# A minibinder against a PRC-barrel protein

A tryptophan stood in a loop at one side of the binding site, with an isoleucine and a phenylalanine following it. The neighboring strands supplied leucines, threonines, an asparagine and an arginine. This surface belonged to a PRC-barrel domain-containing protein from Streptacidiphilus, and the target may represent just one domain of it.

Target sequence: MSGTPSPPARWLFHYELEEFPGLGSLTTYTVQAEDGRLGTILRTVDAPGTGLLMVNTGPWIFGRLLAVPAGLITEVDRDAGTVRVAATKRHLRRAPDYRADTPEAFADYRTKTADYFGPLGVTQRLTP

Starting minibinder, 63 residues: SDPFDRFLAFLRSRFRAAGIAGNDPDGTELFLASIRIANRHGVDRAARRFLRRHPELLRRKAQ

The two are predicted to dock like this:
Amino acid sequence: MSGTPSPPARWLFHYELEEFPGLGSLTTYTVQAEDGRLGTILRTVDAPGTGLLMVNTGPWIFGRLLAVPAGLITEVDRDAGTVRVAATKRHLRRAPDYRADTPEAFADYRTKTADYFGPLGVTQRLTP
Amino acid sequence: SDPFDRFLAFLRSRFRAAGIAGNDPDGTELFLASIRIANRHGVDRAARRFLRRHPELLRRKAQ
């Protein structure tokens, strides 16, 4: 029983990714959900209070981008080029759609996403 | 709109026009390499490099 939406994605990024130069260094890594491969990271969003992996799911070239909060990251394996996240594929696919057309849309997205993942109860491991 | 999203759409349009299957291994390798260049060096450079090095993907379908 784990979730991340209460803390900003930046908190979880600092806890587990101290040696990474930034979230963007994870592009082209494969994301492993609890129930298997989700897809490949094509880009990242690293905004104040919100870090996201934009994961291409489905056929490699023509898949659909799915936003995955970085706070769900539980492990990064640089040798394998993989990132593990604390959610199932179904749970991630049903999350609110990423919206950043305006600052208001992005704020609304963050709020809904935090509420959505709140039931997962991700344990905070960062020491500020 | 977001320059990266436009670049992604550009790549997909070219691969689709060339009839490359979504799971084609060589197409996937080129796609991901192009994404890496875009993230590392910017979408404009990635697009220009792609157009210069892969003229076979510039053709519009006849009709």
């Amino acid at each position: 029983m784990s979730g991340t939406p209460s803390p900003p994605a930046r908190w979880l990024f600092h806890y587990e990714l101290e040696e990474f130069p930034g979230l963007g260094s994870l592009t082209t890594y494969t994301v492993q959900a609890e129930d298997g491969r989700l897809g490949t990271i094509l880009r990242t969003v690293d905004a104040p209070g919100t870090g996201l992996l934009m994961v291409n799911t489905g056929p490699w070239i023509f898949g659909r981008l799915l936003a995955v909060p970085a706070g769900l990251i539980t492990e990064v394996d640089r040798d394998a080029g993989t990132v593990r996240v604390a959610a199932t594929k179904r749970h991630l696919r049903r999350a609110p759609d990423y919206r950043a057309d305006t600052p208001e849309a992005f704020a609304d997205y963050r709020t809904k996403t935090a509420d959505y993942f709140g039931p997962l109860g991700v344990t905070q491991r960062l020491t500020p | 709109s977001d320059p990266f999203d436009r670049f992604l759409a550009f790549l997909r349009s070219r691969f689709r026009a060339a009839g490359i299957a979504g799971n084609d291994p060589d197409g996937t390798e080129l796609f991901l390499a192009s994404i890496r260049i875009a993230n590392r060096h910017g979408v404009d450079r990635a697009a220009r490099r792609f157009l210069r090095r892969h003229p076979e993907l510039l053709r519009r379908k006849a009709q």

All structures and binding effects described here were computed, and would take experiments to confirm. Each mutant of the binder was compared with the parent, meaning the best design up to that point.

## The Arg43 edge and the leucine patch

The first mutant combined p.Asp2Leu and p.Ile35Asp. Binder Asp2, in a loop, had formed a salt bridge with target Arg43, while Ile35 in helix 2 had rested on target Leu42. The predicted effect was strongly negative, and no reliable pose emerged. Removing a charge pair and placing a carboxylate against a leucine could each have been costly.

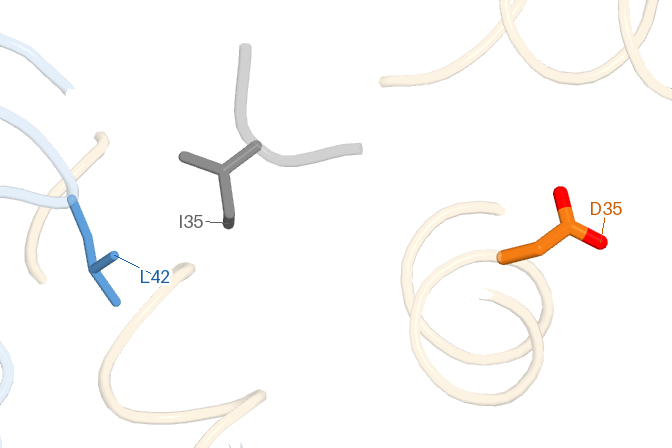
The p.Ile35Asp mutant is overlaid on the parent's pose near target Leu42, with the old side chain gray, the new one orange and the target blue. In every panel, a dashed line is a polar contact in that particular model; a bond that most other predictions lack is treated as absent in the text.

The mutation p.Leu8Phe altered a helix 1 residue that lay against target Leu42 and Leu65. It had a large negative predicted effect. The binder could not be placed with confidence, perhaps because a rigid ring fitted poorly where a branched side chain had been.

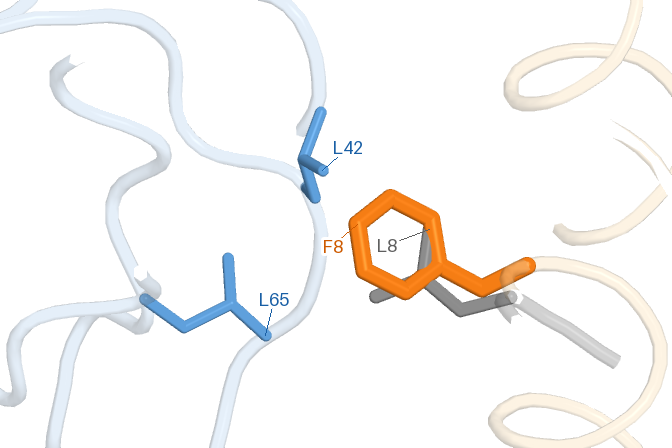
The site of p.Leu8Phe is shown with target Leu42 and Leu65.

Next, p.Asp2Glu accompanied p.Ile35Asp, again changing the partners of target Arg43 and Leu42. The predicted effect was sharply negative, with no dependable pose. Position 2 had kept its charge this time, which cast suspicion on Asp35, although glutamate's extra length might also have mattered.

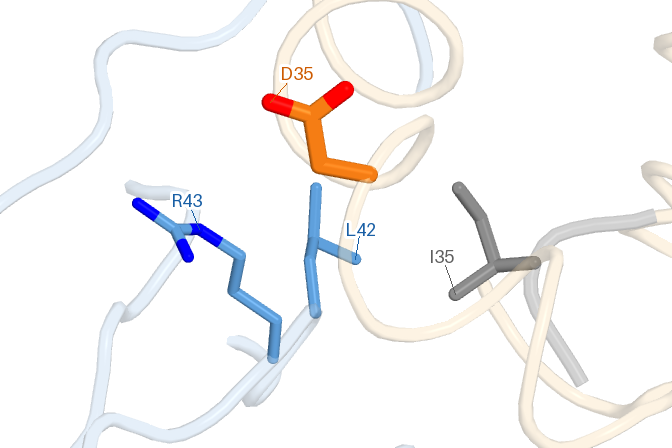
The p.Ile35Asp mutant is superimposed on the parent's pose beside target Leu42 and Arg43.

## The Trp60 loop and its surroundings

Another mutant paired p.Arg12Lys with p.Leu32Lys. In helix 1, Arg12 had hydrogen-bonded to target Asn56 and the backbone of Ile61 and Gly63, and leaned on Phe62. Leu32 in helix 2 had only grazed target Thr28, Thr40 and Leu42. Together the mutations gave a strongly negative predicted effect and left the pose uncertain. Lysine may have been unable to bridge the loop backbone, or unsuited to the hydrophobic position 32.

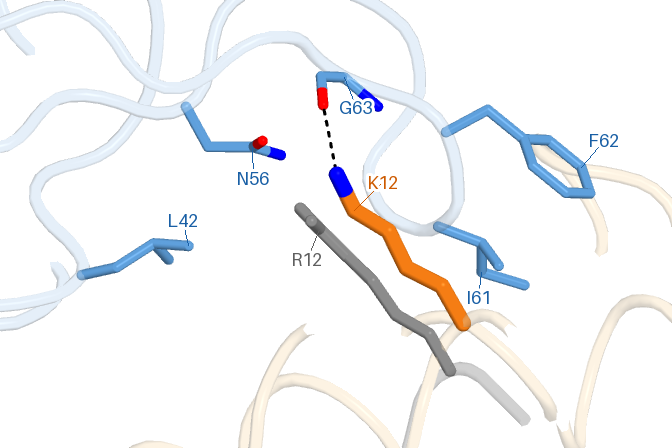
Target Leu42, Asn56, Ile61, Phe62 and Gly63 surround p.Arg12Lys.

With p.Gly27Asp, helix 2 acquired a side chain where glycine had scarcely reached target Ile61. The predicted effect was positive, and this mutant became the parent. Asp27 lay against target Trp60, binder Ile20 also met that ring, and binder Thr28 exchanged packing for a hydrogen bond to it. Binder Leu32 reached target Thr28. Meanwhile, binder Phe15 lost contact with target Phe62, and binder Gly22 lost its backbone hydrogen bond to target Ile61. A closer fit around the tryptophan probably outweighed these losses.

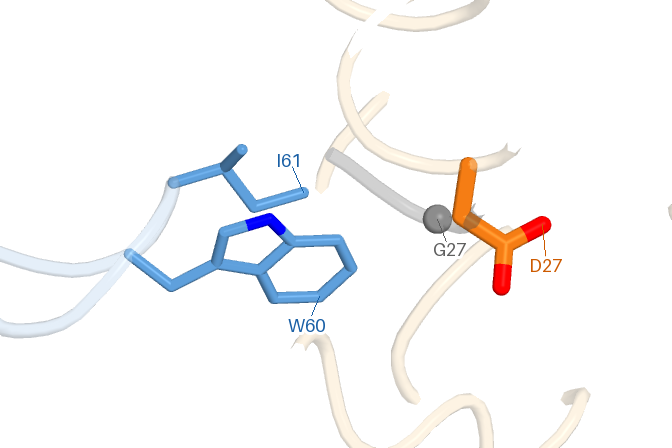
The mutation p.Gly27Asp appears beside target Trp60 and Ile61.

The mutations p.Arg12Gln and p.Leu30Ala came together. Arg12 had bonded to target Asn56 and the loop backbone while touching Phe62, whereas Leu30 in helix 2 had no consistent partner. Their predicted effect was positive, so both were carried forward. Gln12 gave up Asn56 but retained the Ile61 and Gly63 backbone bonds and the Phe62 contact, and binder Phe15 regained Phe62. A neutral amide apparently sufficed to hold the loop. Ala30 remained out of contact, though its share of the gain was unknown.

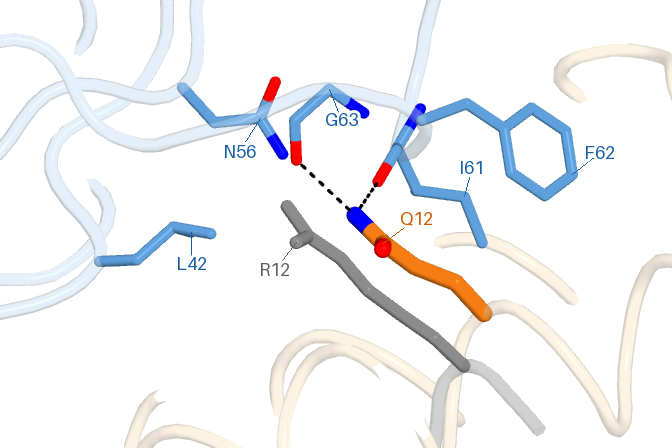
The site of p.Arg12Gln is drawn with target Leu42, Asn56, Ile61, Phe62 and Gly63.

A further mutant carried p.Asp5Met and p.Thr28Glu. Asp5 in helix 1, initially salt-bridged to target Arg43, by now only brushed Arg43 and Leu65. Binder Thr28 hydrogen-bonded to target Trp60. The pair had a positive predicted effect and defined the new parent. Met5 settled on Leu65, and Glu28 packed against Trp60 in place of the hydrogen bond. Methionine plausibly suited the leucine better than a carboxylate had, but either mutation could have supplied the gain.

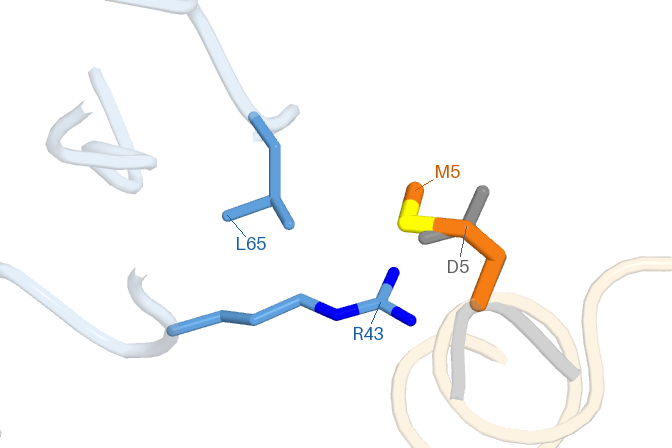
Target Arg43 and Leu65 are shown near p.Asp5Met.

## Arg43, Leu42 and Leu65

On its own, p.Asp2Asn replaced the salt-bridge partner of target Arg43 with a neutral residue of similar shape. The predicted effect was strongly negative, and no trustworthy pose remained. Because little besides the charge had changed, the charge pair seemed important.

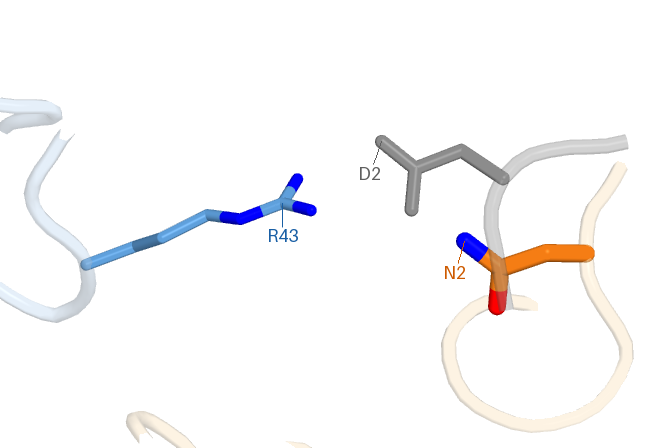
The p.Asp2Asn mutant is laid over the parent's pose next to target Arg43.

The mutation p.Leu8Phe was then made in the current parent, where Leu8 still contacted target Leu42 and Leu65. Once more the predicted effect was large and negative. Phe8 touched both leucines and also target Asn56 and Arg64, but binder Leu32 lost target Thr28. The ring may have wedged the binder out of position, so wider contact did not imply a better fit.

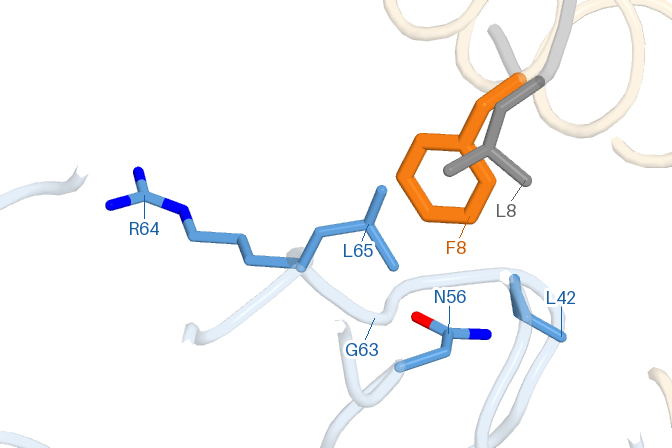
Target Leu42, Asn56, Gly63, Arg64 and Leu65 frame p.Leu8Phe.

In the next mutant, p.Leu8Ile joined p.Gly22Asp. Leu8 had spanned the two target leucines, and Gly22, in a binder loop, had hardly touched target Trp60. A strongly negative predicted effect followed. Ile8 kept Leu42 but lost Leu65, while Asp22 still only skimmed Trp60. Branching nearer the backbone may have spoiled the reach of position 8, although a cost from replacing glycine could not be excluded.

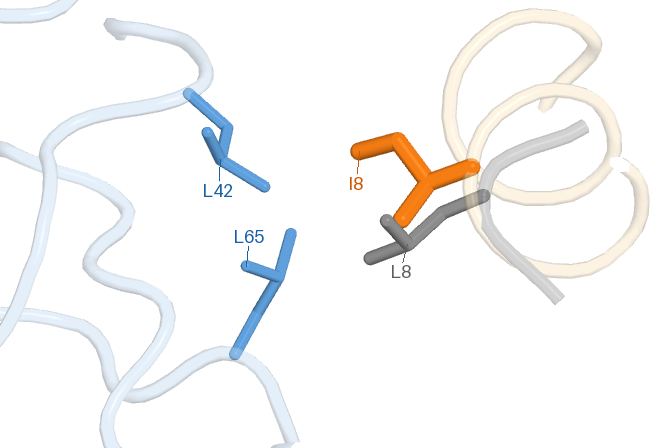
The mutation p.Leu8Ile is shown with target Leu42 and Leu65.

## Phe62 and the helix 2 face

The combination of p.Arg16Lys and p.His41Arg changed a helix 1 residue lying on target Phe62 and a helix 2 residue without a steady partner. Its predicted effect was strongly negative. Lys16 still met Phe62 and Arg41 stayed out of contact, so the contacts did not explain the result.

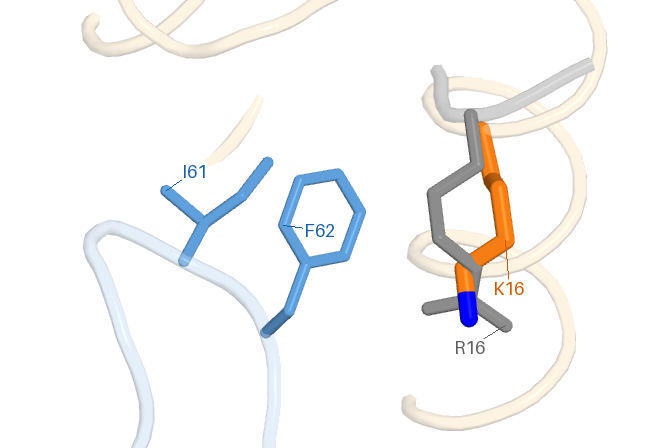
Target Ile61 and Phe62 are drawn beside p.Arg16Lys.

Within helix 2, p.Ile35Val was paired with p.Asn39His. Ile35 had packed against target Leu42, and Asn39 had hydrogen-bonded to its backbone. The predicted effect was negative by a wide margin. Val35 retained Leu42, but His39 instead touched target Gly24 and bonded to its backbone, and binder Gln12 lost its bond to target Gly63. The redirected hydrogen bond may have shifted the binder, with the smaller valine possibly contributing.

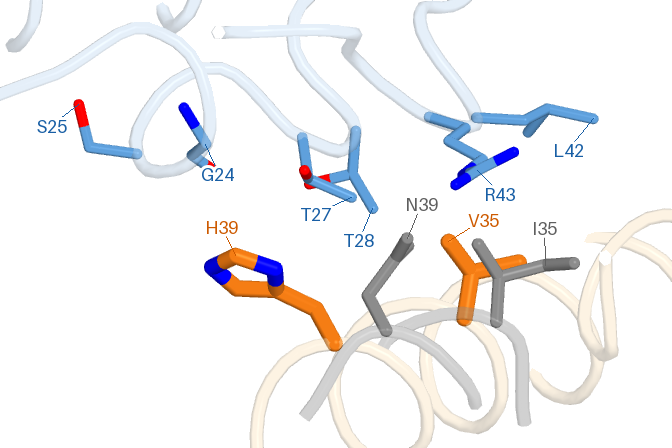
The mutations p.Asn39His and p.Ile35Val appear among target Gly24, Ser25, Thr27, Thr28, Leu42 and Arg43.

The mutation p.Glu28Arg reversed the charge of a residue resting on target Trp60. Here the predicted effect was negative, though not drastically so. Arg28 also packed on the ring, leaving no clear explanation in the contacts. Its charge or greater bulk may have been less suitable.

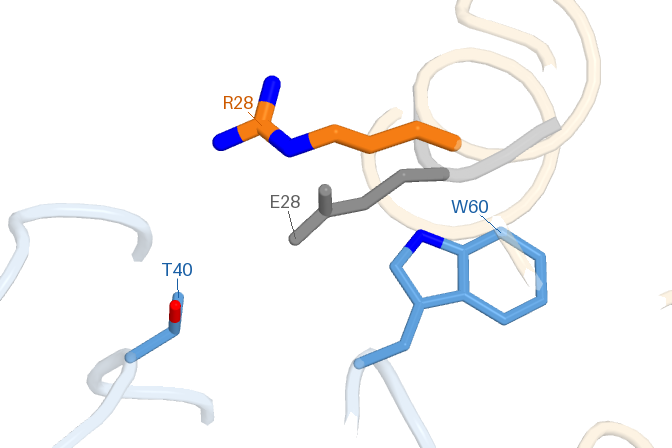
The site of p.Glu28Arg is shown with target Thr40 and Trp60.

In helix 1, p.Phe15Val and p.Arg16Met replaced residues that had packed on target Ile61 and Phe62, respectively. The predicted effect was strongly negative, and the pose became unreliable. Valine may have been too short to cover the hydrophobic loop, but the loss of arginine could also have been responsible.

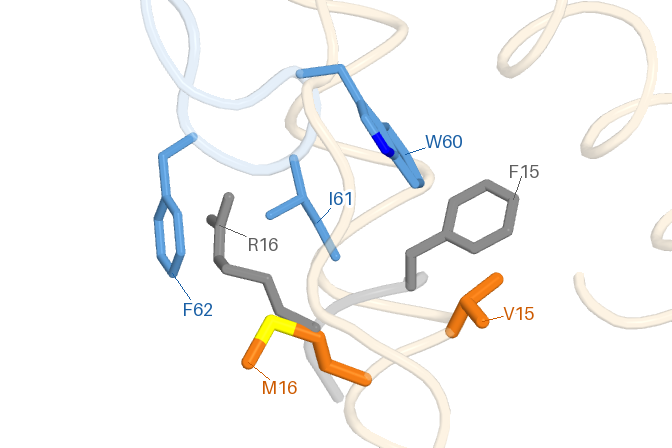
The mutant with p.Arg16Met and p.Phe15Val is overlaid on the parent's pose near target Trp60, Ile61 and Phe62.

## The hydrophobic surface from Leu65 to Trp60

With p.Met5Leu, the residue lying on target Leu65 changed shape but stayed nonpolar. The predicted effect was essentially neutral, and the parent kept methionine. Leu5 made the same contact, suggesting that either side chain could serve.

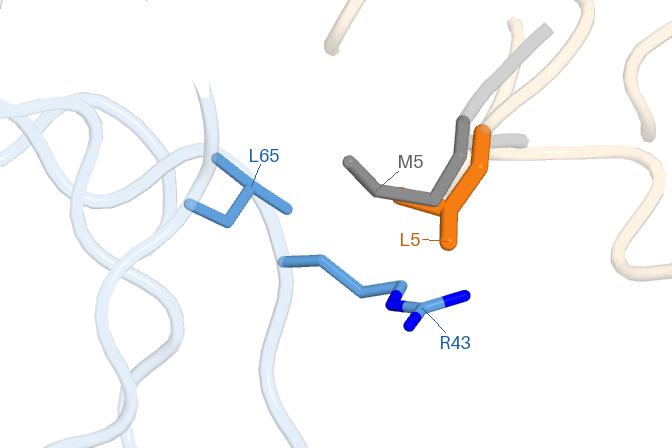
Target Arg43 and Leu65 accompany p.Met5Leu.

The mutations p.Arg16Glu and p.Leu32Glu put acids where the binder had touched target Phe62 and Thr28, respectively. Their predicted effect was heavily negative, with no credible pose. A carboxylate may have been a poor partner for the phenylalanine's face, or costly to shield from water at position 32.

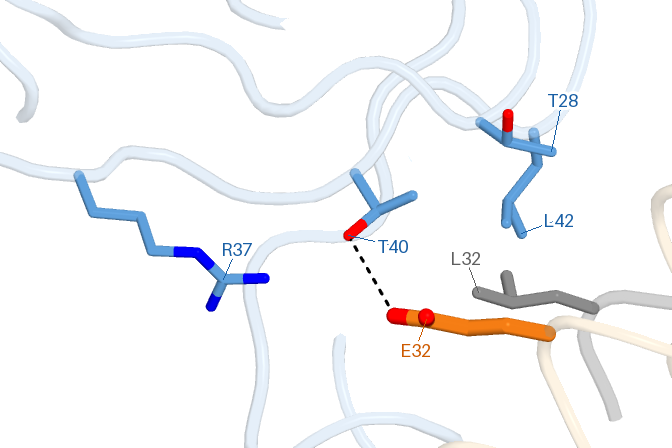
The mutation p.Leu32Glu is drawn with target Thr28, Arg37, Thr40 and Leu42.

Another mutant joined p.Ile35Val with p.Asn39Ala, altering the residues that had held the side chain and backbone of target Leu42. This gave a large negative predicted effect. Val35 touched target Thr28 and Leu42, Ala39 rested on target Thr27, and binder Leu8 lost target Leu65. Like His39, Ala39 lacked the bond to the Leu42 backbone, a plausible common cause, but both mutants also carried Val35.

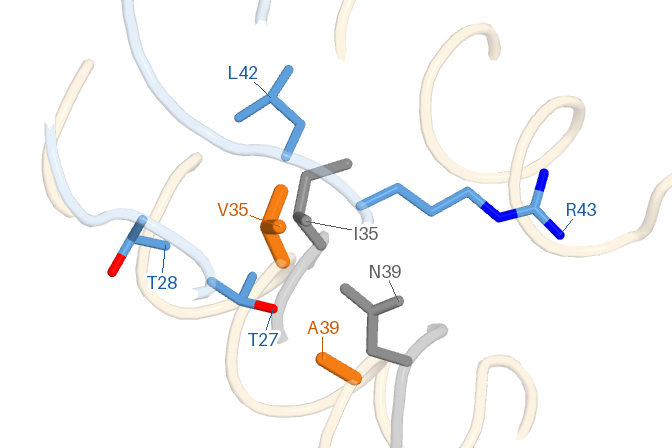
Target Thr27, Thr28, Leu42 and Arg43 are shown around p.Ile35Val and p.Asn39Ala.

In the binder loop, p.Ile20Val came with p.Gly22Glu. Ile20 no longer had a steady target contact, and Gly22 only grazed target Trp60. The predicted effect was positive, and both mutations entered the parent. Val20 and Glu22 each packed against Trp60, probably enclosing the ring more fully. Glutamate's longer chain may have reached where Asp22 had not, though neither mutation was tested alone.

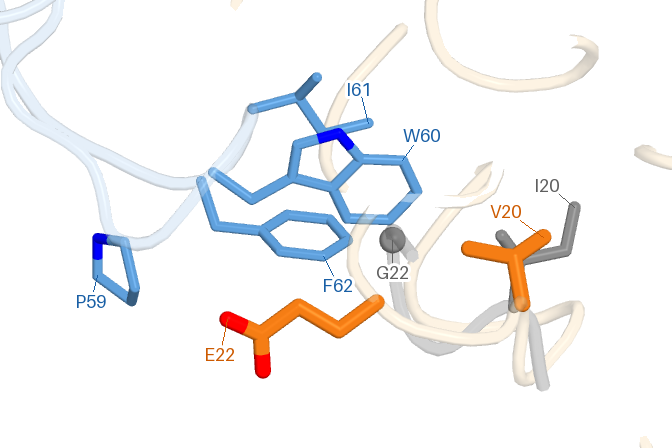
The mutations p.Ile20Val and p.Gly22Glu appear with target Pro59, Trp60, Ile61 and Phe62.

The pair p.Arg16Glu and p.Phe31Met changed a partner of target Phe62 and the helix 2 ring that bridged target Leu42 and Ile61. The predicted effect was strongly negative, and no confident placement was found. Flexible methionine may have filled that space poorly, but Glu16 had also been present in an earlier mutant with an uncertain pose.

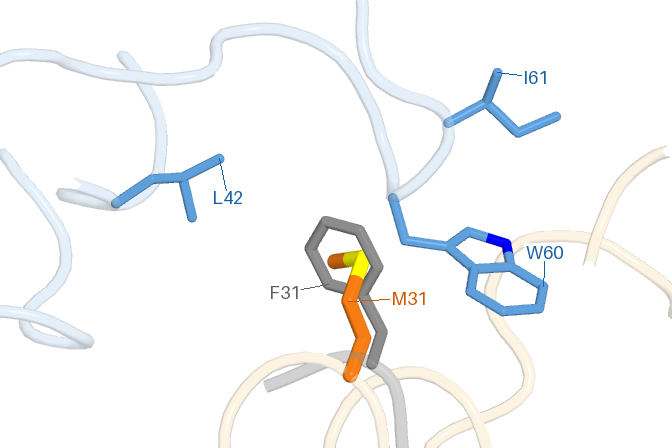
The site of p.Phe31Met is shown with target Leu42, Trp60 and Ile61.

## The interface as a whole

The best design carried p.Asp5Met, p.Arg12Gln, p.Ile20Val, p.Gly22Glu, p.Gly27Asp, p.Thr28Glu and p.Leu30Ala. It was predicted to be far better than the starting binder, and its interface was modelled with confidence.

Final sequence: SDPFMRFLAFLQSRFRAAGVAENDPDDEEAFLASIRIANRHGVDRAARRFLRRHPELLRRKAQ

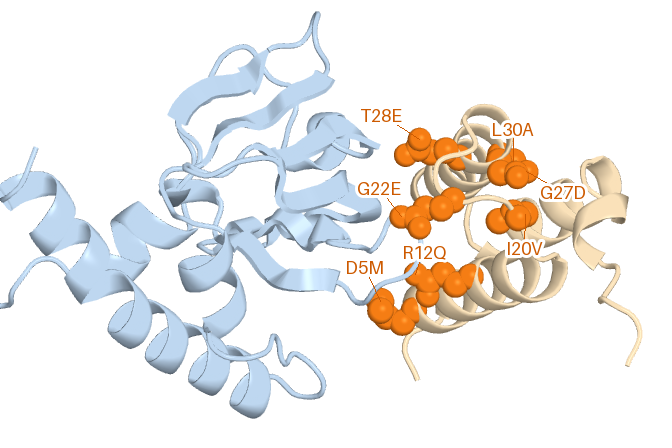
The final complex shows the target in pale blue and the binder in pale orange, with side chains that differ from the start as orange spheres.

The predictions favored a hydrophobic center, with binder Leu8, Phe15, Phe31 and Ile35 covering target Leu42, Ile61, Phe62 and Leu65, and methionine or leucine at position 5. Around it they favored Asp2 opposite target Arg43, Gln12 bonding to the loop backbone, and Asn39 bonding to the Leu42 backbone. Target Trp60 was best accommodated by binder Val20, Glu22, Asp27 and Glu28, while binder Arg16 lay on target Phe62, and binder Leu32 and Arg36 on target Thr28.

The clearest things to avoid, each supported by a single mutation, were neutralizing binder Asp2, enlarging Leu8 to phenylalanine and putting arginine at position 28. On the less certain evidence of paired mutations, the predictions also favored keeping Phe15, Arg16, Phe31, Ile35 and Asn39, and keeping charges away from binder positions 32 and 35.